The target was a polyketide cyclase/dehydrase from Actinomycetes.

Target sequence: MAAPLIEESIEINASADDVWAVISDLRRMGEWSPQCKKMFMLGGPVAVGTRTVNINRQGLKVWPTTAKVIRVSPGTELAFRIGENRTVWSYTIEPSTNGVRVTERREAANGTTTWISSFFVDKLLGGNDDFEAELKAGMAETLGKIKQAAESAATNAA

Starting binder sequence: SNLTPEQRAELDRLQDAKVAALQKSFTAKVQKVMDDDSLSVKQKAKLIDQLIDLFMEGAQAIIDEFNAY

A model of the two together, with the target as the first chain:
């Protein structure tokens, strides 16, 4: 049975607009994600239908992926689907006491998570359960760096 | 901007084909490095870093070719 959802959340002391500016520039994902080395946006600013090509790394594991943006609600939600494994990654921004709460989610479609099964022909690490724990930890790291960038942008604009 | 929707769709298909070829070439080169038993883990990591740089250069070149606007 595939893991249907992995999620992490963080409180960010910045406006929804400042957080959106950080998250929606997908070209910067490599600054936040320990596994994403770079995302390249193909053909324009982020919108529904925007395509990307990505290169990912964890240790000696390297894998290119493609994505298509499937939902955009400025200041509220960005979602994209990975073409190779059909998983959906999303960022939601909700009001919170001192700014916003941002949640990063990875959703497996149709009960089949494929980031482990379709991607990892990995002779160096053998276990699969540890990869989802590491993915969840990497998502928390991503959110922490997004927080730092968004709060720094808010301070500089103030 | 000067492209019809049909022309834009055709350019997107051509761009996607170049991206797919880049992914296939990169994956094959990474597999060759990982299968080379004469390389240490550190040597493999260094070669993979170089392959990643080449992938990134290739991806940017594809973007530059098709972002003429």
């Amino acid at each position: 049975m595939a893991a249907p959802l992995i999620e992490e959340s963080i409180e960010i002391n910045a406006s929804a607009d400042d957080v959106w500016a950080v998250i929606s520039d997908l070209r910067r994902m490599g600054e936040w994600s320990p596994q994403c080395k770079k995302m390249f946006m193909l053909g324009g600013p982020v919108a529904v239908g925007t395509r990307t090509v990505n290169i990912n790394r964890q240790g000696l594991k390297v894998w290119p992926t493609t994505a298509k943006v499937i939902r955009v609600s400025p200041g509220t939600e960005l979602a994209f689907r990975i073409g190779e494994n059909r998983t959906v990654w999303s960022y939601t921004i909700e009001p919170s006491t001192n700014g916003v709460r941002v949640t990063e989610r990875r959703e497996a479609a149709n009960g089949t998570t494929t980031w482990i099964s379709s991607f990892f022909v990995d002779k160096l690490l053998g276990g699969n359960d540890d990869f989802e724990a590491e993915l969840k930890a990497g998502m928390a790291e991503t959110l922490g760096k997004i927080k730092q960038a968004a709060e720094s942008a808010a301070t500089n604009a103030a | 901007s000067n492209l019809t929707p049909e022309q834009r769709a055709e350019l997107d298909r051509l761009q996607d084909a170049k991206v797919a070829a880049l992914q296939k070439s990169f994956t094959a080169k990474v597999q060759k490095v990982m299968d080379d038993d004469s390389l240490s883990v550190k040597q493999k990591a260094k070669l993979i870093d170089q392959l990643i740089d080449l992938f990134m250069e290739g991806a940017q070149a594809i973007i530059d070719e098709f972002n003429a606007y």

All structures and binding changes were computed predictions, not measurements.

## Variant 1

For the binder in complex with the target, M to I at position 56 was predicted to enhance affinity. Both side chains lay against target K38 and F40 from helix 2, so the contacts did not explain the gain, although the less flexible isoleucine may have fitted there more readily. This variant became the template, the best design so far and the basis for further substitution.

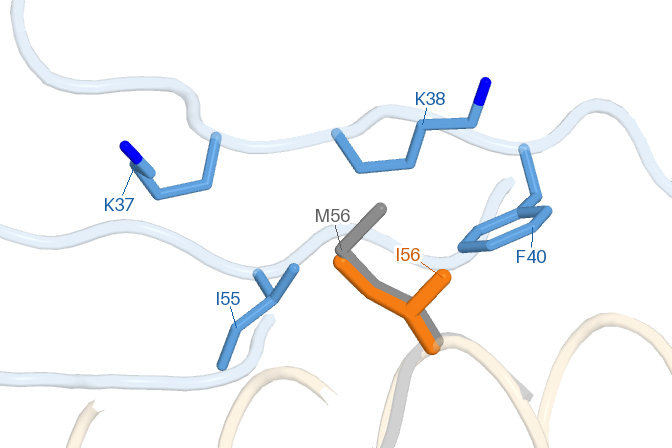
M to I at binder position 56, with the old side chain gray, the new one orange, and target K37, K38, F40 and I55 blue. Only one of the repeated predictions is pictured each time, with dashes for its possible hydrogen bonds; only those that persist from model to model count as bonds in the text.

## Variant 2

The predicted effect of M to E at position 34 was much weaker binding. In helix 1, methionine had rested on target L60, whereas glutamate only grazed target L60, K61 and V62. A negative charge was plausibly unwelcome beside the two hydrophobic residues. The template was kept.

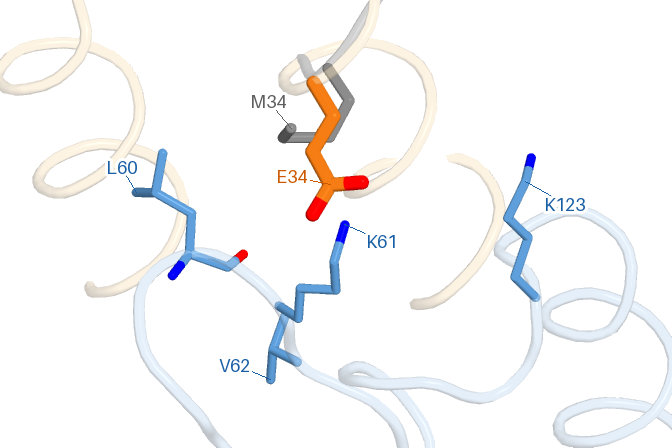
M to E at binder position 34, with target L60, K61, V62 and K123.

## Variant 3

When T to I at position 27 was introduced, the computed verdict for binding was severe impairment. This helix 1 residue exchanged its contact with target F119 for contacts with P64 and F120. The bulkier side chain, lacking a hydroxyl, may have disturbed the seating of the helix. Threonine was retained.

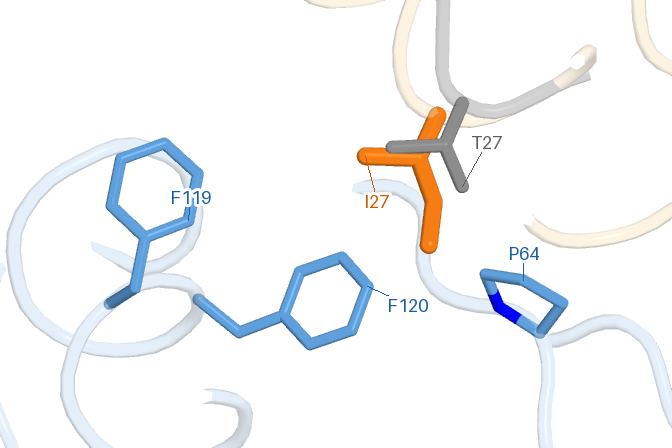
T to I at binder position 27, with target P64, F119 and F120.

## Variant 4

With M to R at position 34, the binder's modelled hold on the target stayed about the same. Arginine, like glutamate, kept only a marginal contact with target L60. Lost packing alone was therefore unlikely to explain the glutamate result, which more probably reflected its negative charge or shorter hydrocarbon stem. Methionine stayed in the template.

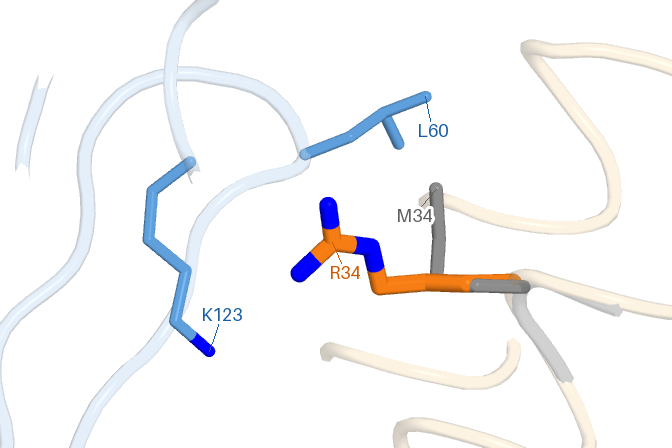
M to R at binder position 34, with target L60 and K123.

## Variant 5

Relative to the template, V to A at position 41 lowered the predicted affinity. Both residues made only glancing contact with target L60 from helix 2, leaving the loss unexplained by the contacts. Valine was retained.

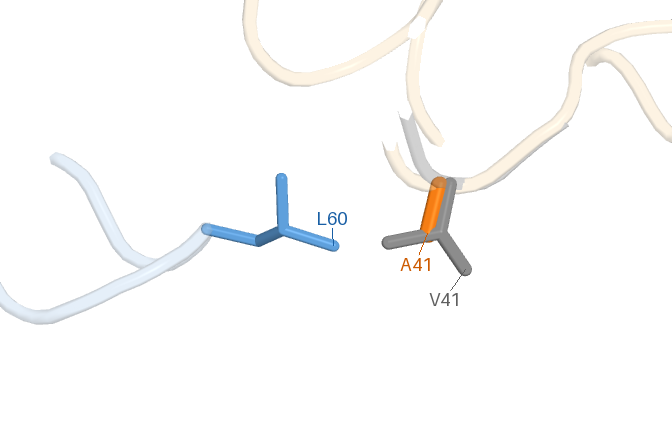
V to A at binder position 41, with target L60.

## Variant 6

In the modelled complex, Q to H at position 23 was a strongly affinity-reducing change. Histidine preserved the helix 1 contact with target P64 but lost glutamine's hydrogen bond to target E84, perhaps because the rigid ring could not place a donor where the flexible amide had. Elsewhere, binder I48 gained contact with target R57, and binder Q15 lost contact with target L42. The substitution was discarded.

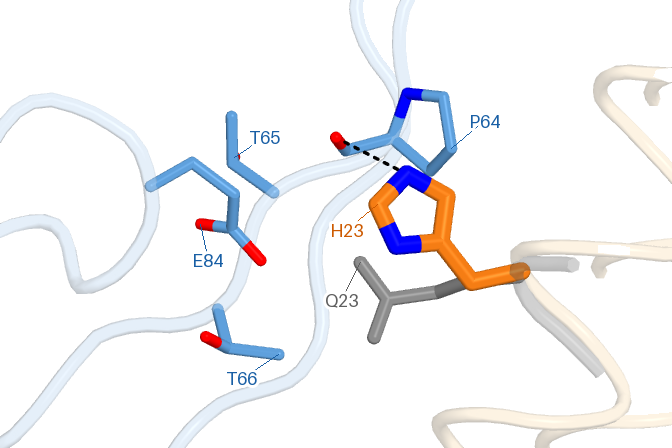
Q to H at binder position 23, with target P64, T65, T66 and E84.

## Variant 7

The expected effect of Q to F at position 15 was stronger binding. Glutamine in helix 1 had contacted target L42 and hydrogen-bonded to target R51. Phenylalanine gave up that bond and lay across L42, R51 and V53, suggesting that covering this patch with a nonpolar ring was worth more. Binder N67 also gained a hydrogen bond to the backbone of target G43, while binder D16 lost packing against R51. This variant, which also carried I56, became the template.

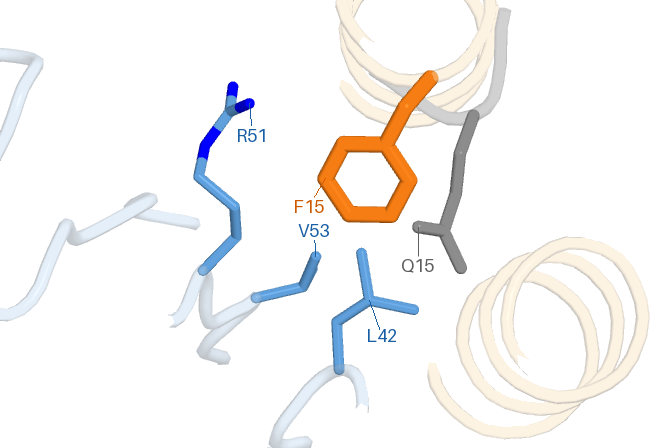
Q to F at binder position 15, with target L42, R51 and V53.

## Variant 8

With A to D at position 45 introduced, the prediction for binding was essentially no change. A salt bridge to target R57 replaced this helix 2 residue's backbone hydrogen bond to the same arginine. One polar interaction apparently stood in for the other, and alanine was retained.

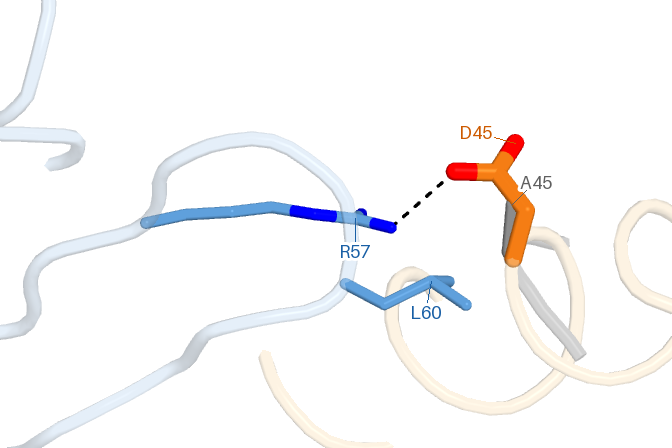
A to D at binder position 45, with target R57 and L60.

## Variant 9

When I to Q at position 52 was present, the binder's predicted grip held roughly steady. Isoleucine in helix 2 had nestled against target I55, R57 and V62. Glutamine instead contacted target K37 and hydrogen-bonded to R57, while binder D12 gained packing against target R51. These gains may have offset the lost hydrophobic contacts. The template was unchanged.

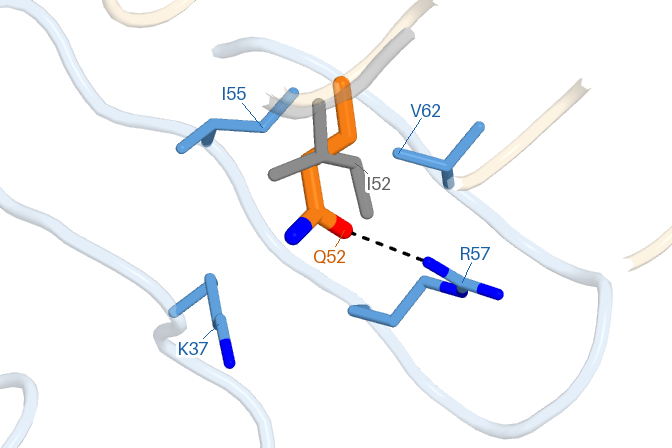
I to Q at binder position 52, with target K37, I55, R57 and V62.

## Variant 10

Compared with the template, V to Q at position 19 lowered the computed affinity. Glutamine kept the helix 1 contact with target V53 and also reached target T66, but binder I56 lost contact with target I55. A longer, polar side chain probably suited the surface at V53 less well than compact valine, which was retained.

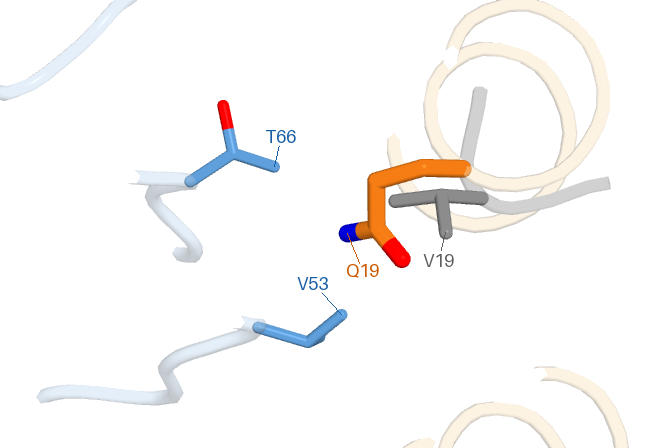
V to Q at binder position 19, with target V53 and T66.

## Variant 11

For the modelled complex, Q to E at position 60 was an affinity-neutral change. Both helix 2 side chains leaned on target F40, suggesting that their similar shape mattered more than their charge. The substitution was not carried forward.

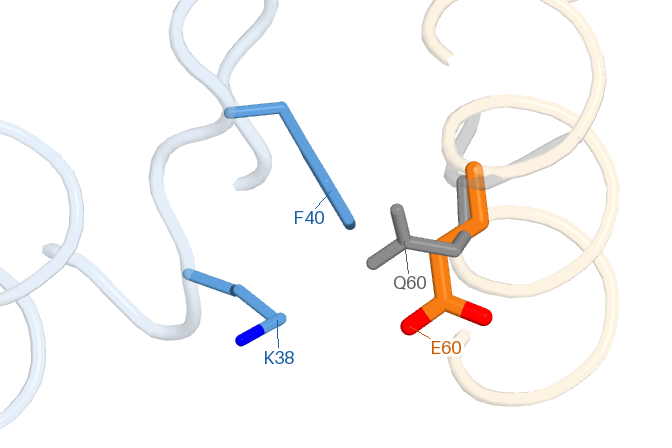
Q to E at binder position 60, with target K38 and F40.

## Variant 12

The predicted effect of I to M at position 48 was neither stronger nor weaker binding. Methionine maintained the helix 2 contact with target V62, which appeared to accept an unbranched hydrophobic partner as readily as a branched one. Isoleucine was kept.

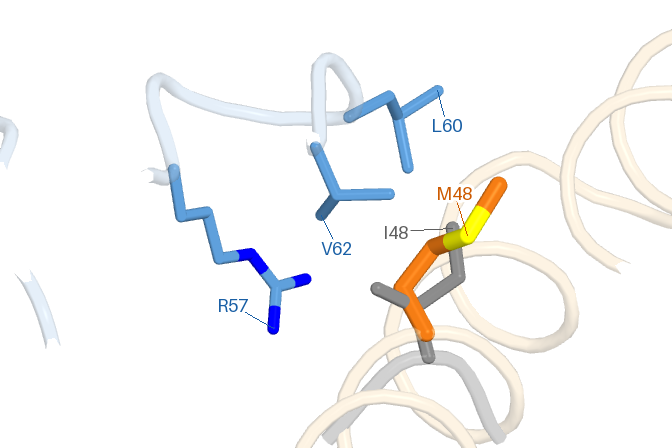
I to M at binder position 48, with target R57, L60 and V62.

## Variant 13

On introduction of V to S at position 30, the computed verdict for binding was little change. Valine in helix 1 had touched target V62, whereas the small, polar serine had no lasting contact. Binder I52 gained contact with target K37, and binder I56 lost contact with target I55. The valine contact thus seemed dispensable, although the template retained it.

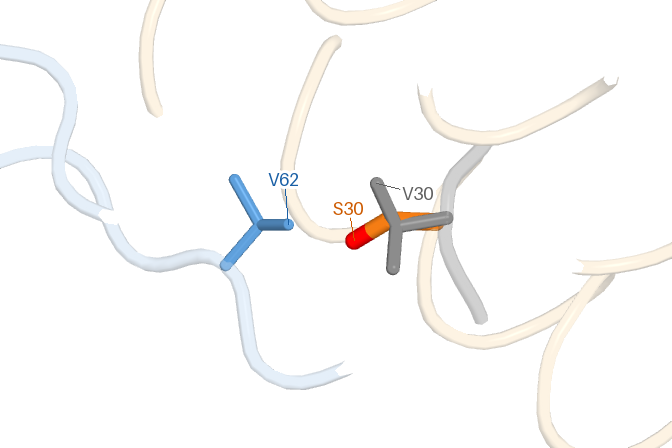
V to S at binder position 30, with target V62.

## Variant 14

With I to L at position 52, the binder's hold was predicted to remain much as before. Leucine met the same target residues, I55, R57 and V62, consistent with its similar size and hydrophobicity. Contacts of binder F15 with target V53 and of binder I56 with target I55 were lost without evident cost. Isoleucine stayed.

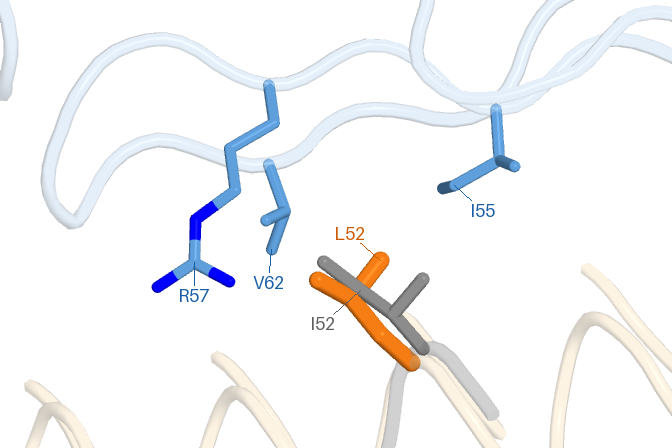
I to L at binder position 52, with target I55, R57 and V62.

## Variant 15

Relative to the template, N to S at position 67 neither raised nor lowered the predicted affinity. The shorter serine lost the hydrogen bond from helix 2 to the backbone of target G43 and only brushed target L42. That bond therefore appeared to contribute little. Asparagine was retained.

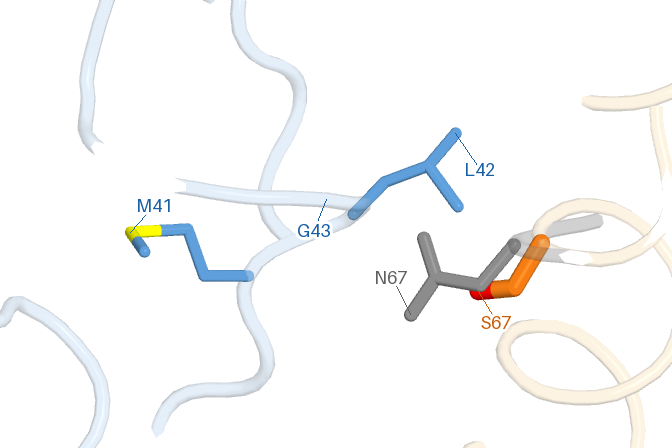
N to S at binder position 67, with target M41, L42 and G43.

## Variant 16

In the computed complex, A to S at position 45 was affinity-neutral. Serine kept the backbone hydrogen bond to target R57 and added another through its hydroxyl. As with aspartate, the new interaction may only have repaid the cost of displacing water. The template was unchanged.

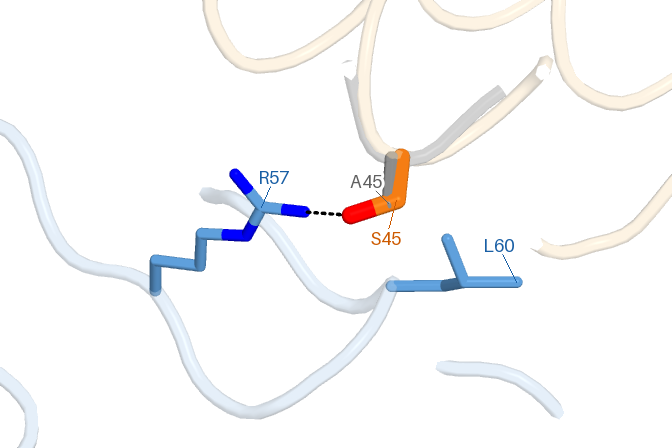
A to S at binder position 45, with target R57 and L60.

## Variant 17

The expected effect of N to D at position 67 was binding of about the same strength. Aspartate, close to asparagine in shape, preserved the hydrogen bond to the backbone of target G43, and its charge seemed to be tolerated. It was not adopted.

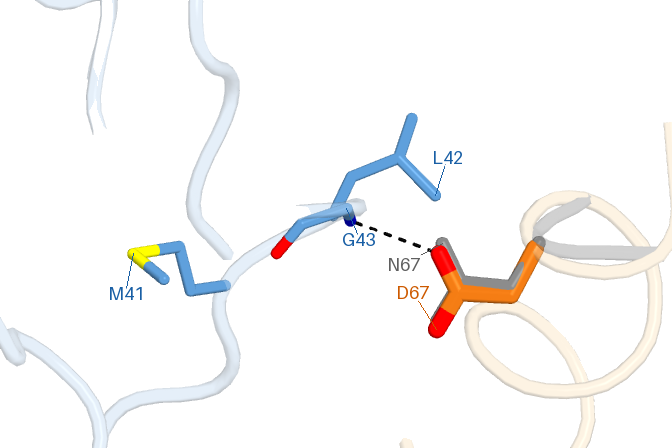
N to D at binder position 67, with target M41, L42 and G43.

## Variant 18

When I to V at position 48 was introduced, the predicted verdict for binding was no appreciable change. The smaller valine still reached target V62. Together with the methionine variant, this suggested that hydrophobic side chains of several sizes could serve here. Isoleucine was retained.

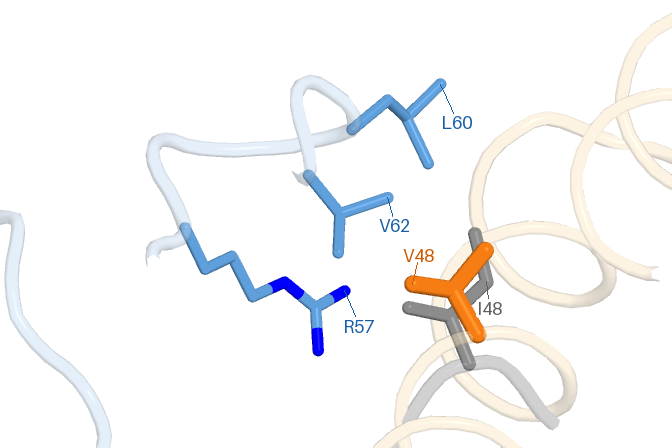
I to V at binder position 48, with target R57, L60 and V62.

## Final design and target preferences

The best design was variant 7, which combined M to I at position 56 with Q to F at position 15. It was predicted to bind far better than the starting design, and its interface was modelled with confidence.

Final binder sequence: SNLTPEQRAELDRLFDAKVAALQKSFTAKVQKVMDDDSLSVKQKAKLIDQLIDLFIEGAQAIIDEFNAY

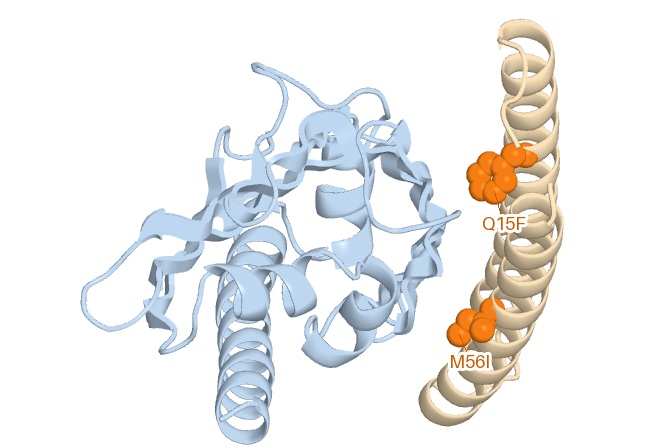
The final complex, with the target pale blue, the binder pale orange, and the substituted binder side chains F15 and I56 as orange spheres.

The predictions favored two helices laying nonpolar side chains across the target's strands and adjoining loops. On helix 1, they favored aromatic F15 over target L42, R51 and V53, compact V19 against target V53, and the amide of Q23 bonded to target E84. On helix 2, they favored branched, hydrophobic I56 against target K38, F40 and I55.

Binder F26 and F55 covered the region around target I55 and P64, while binder A59, I63 and F66 covered target F40 and L42. Salt bridges joined binder D12 and D16 to target R51, and binder D49 to target R57. These positions were never varied, so their apparent need for hydrophobic or acidic side chains rested on contacts alone.

The predictions disfavored glutamate at binder position 34, isoleucine at 27 and histidine at 23 most strongly, followed by glutamine at 19 and alanine at 41. Positions 30, 45, 48, 52, 60 and 67 tolerated the individual substitutions tried, and new polar bonds to target R57 brought no predicted gain. Both improvements instead came from fitting a hydrophobic side chain to a site the binder already touched.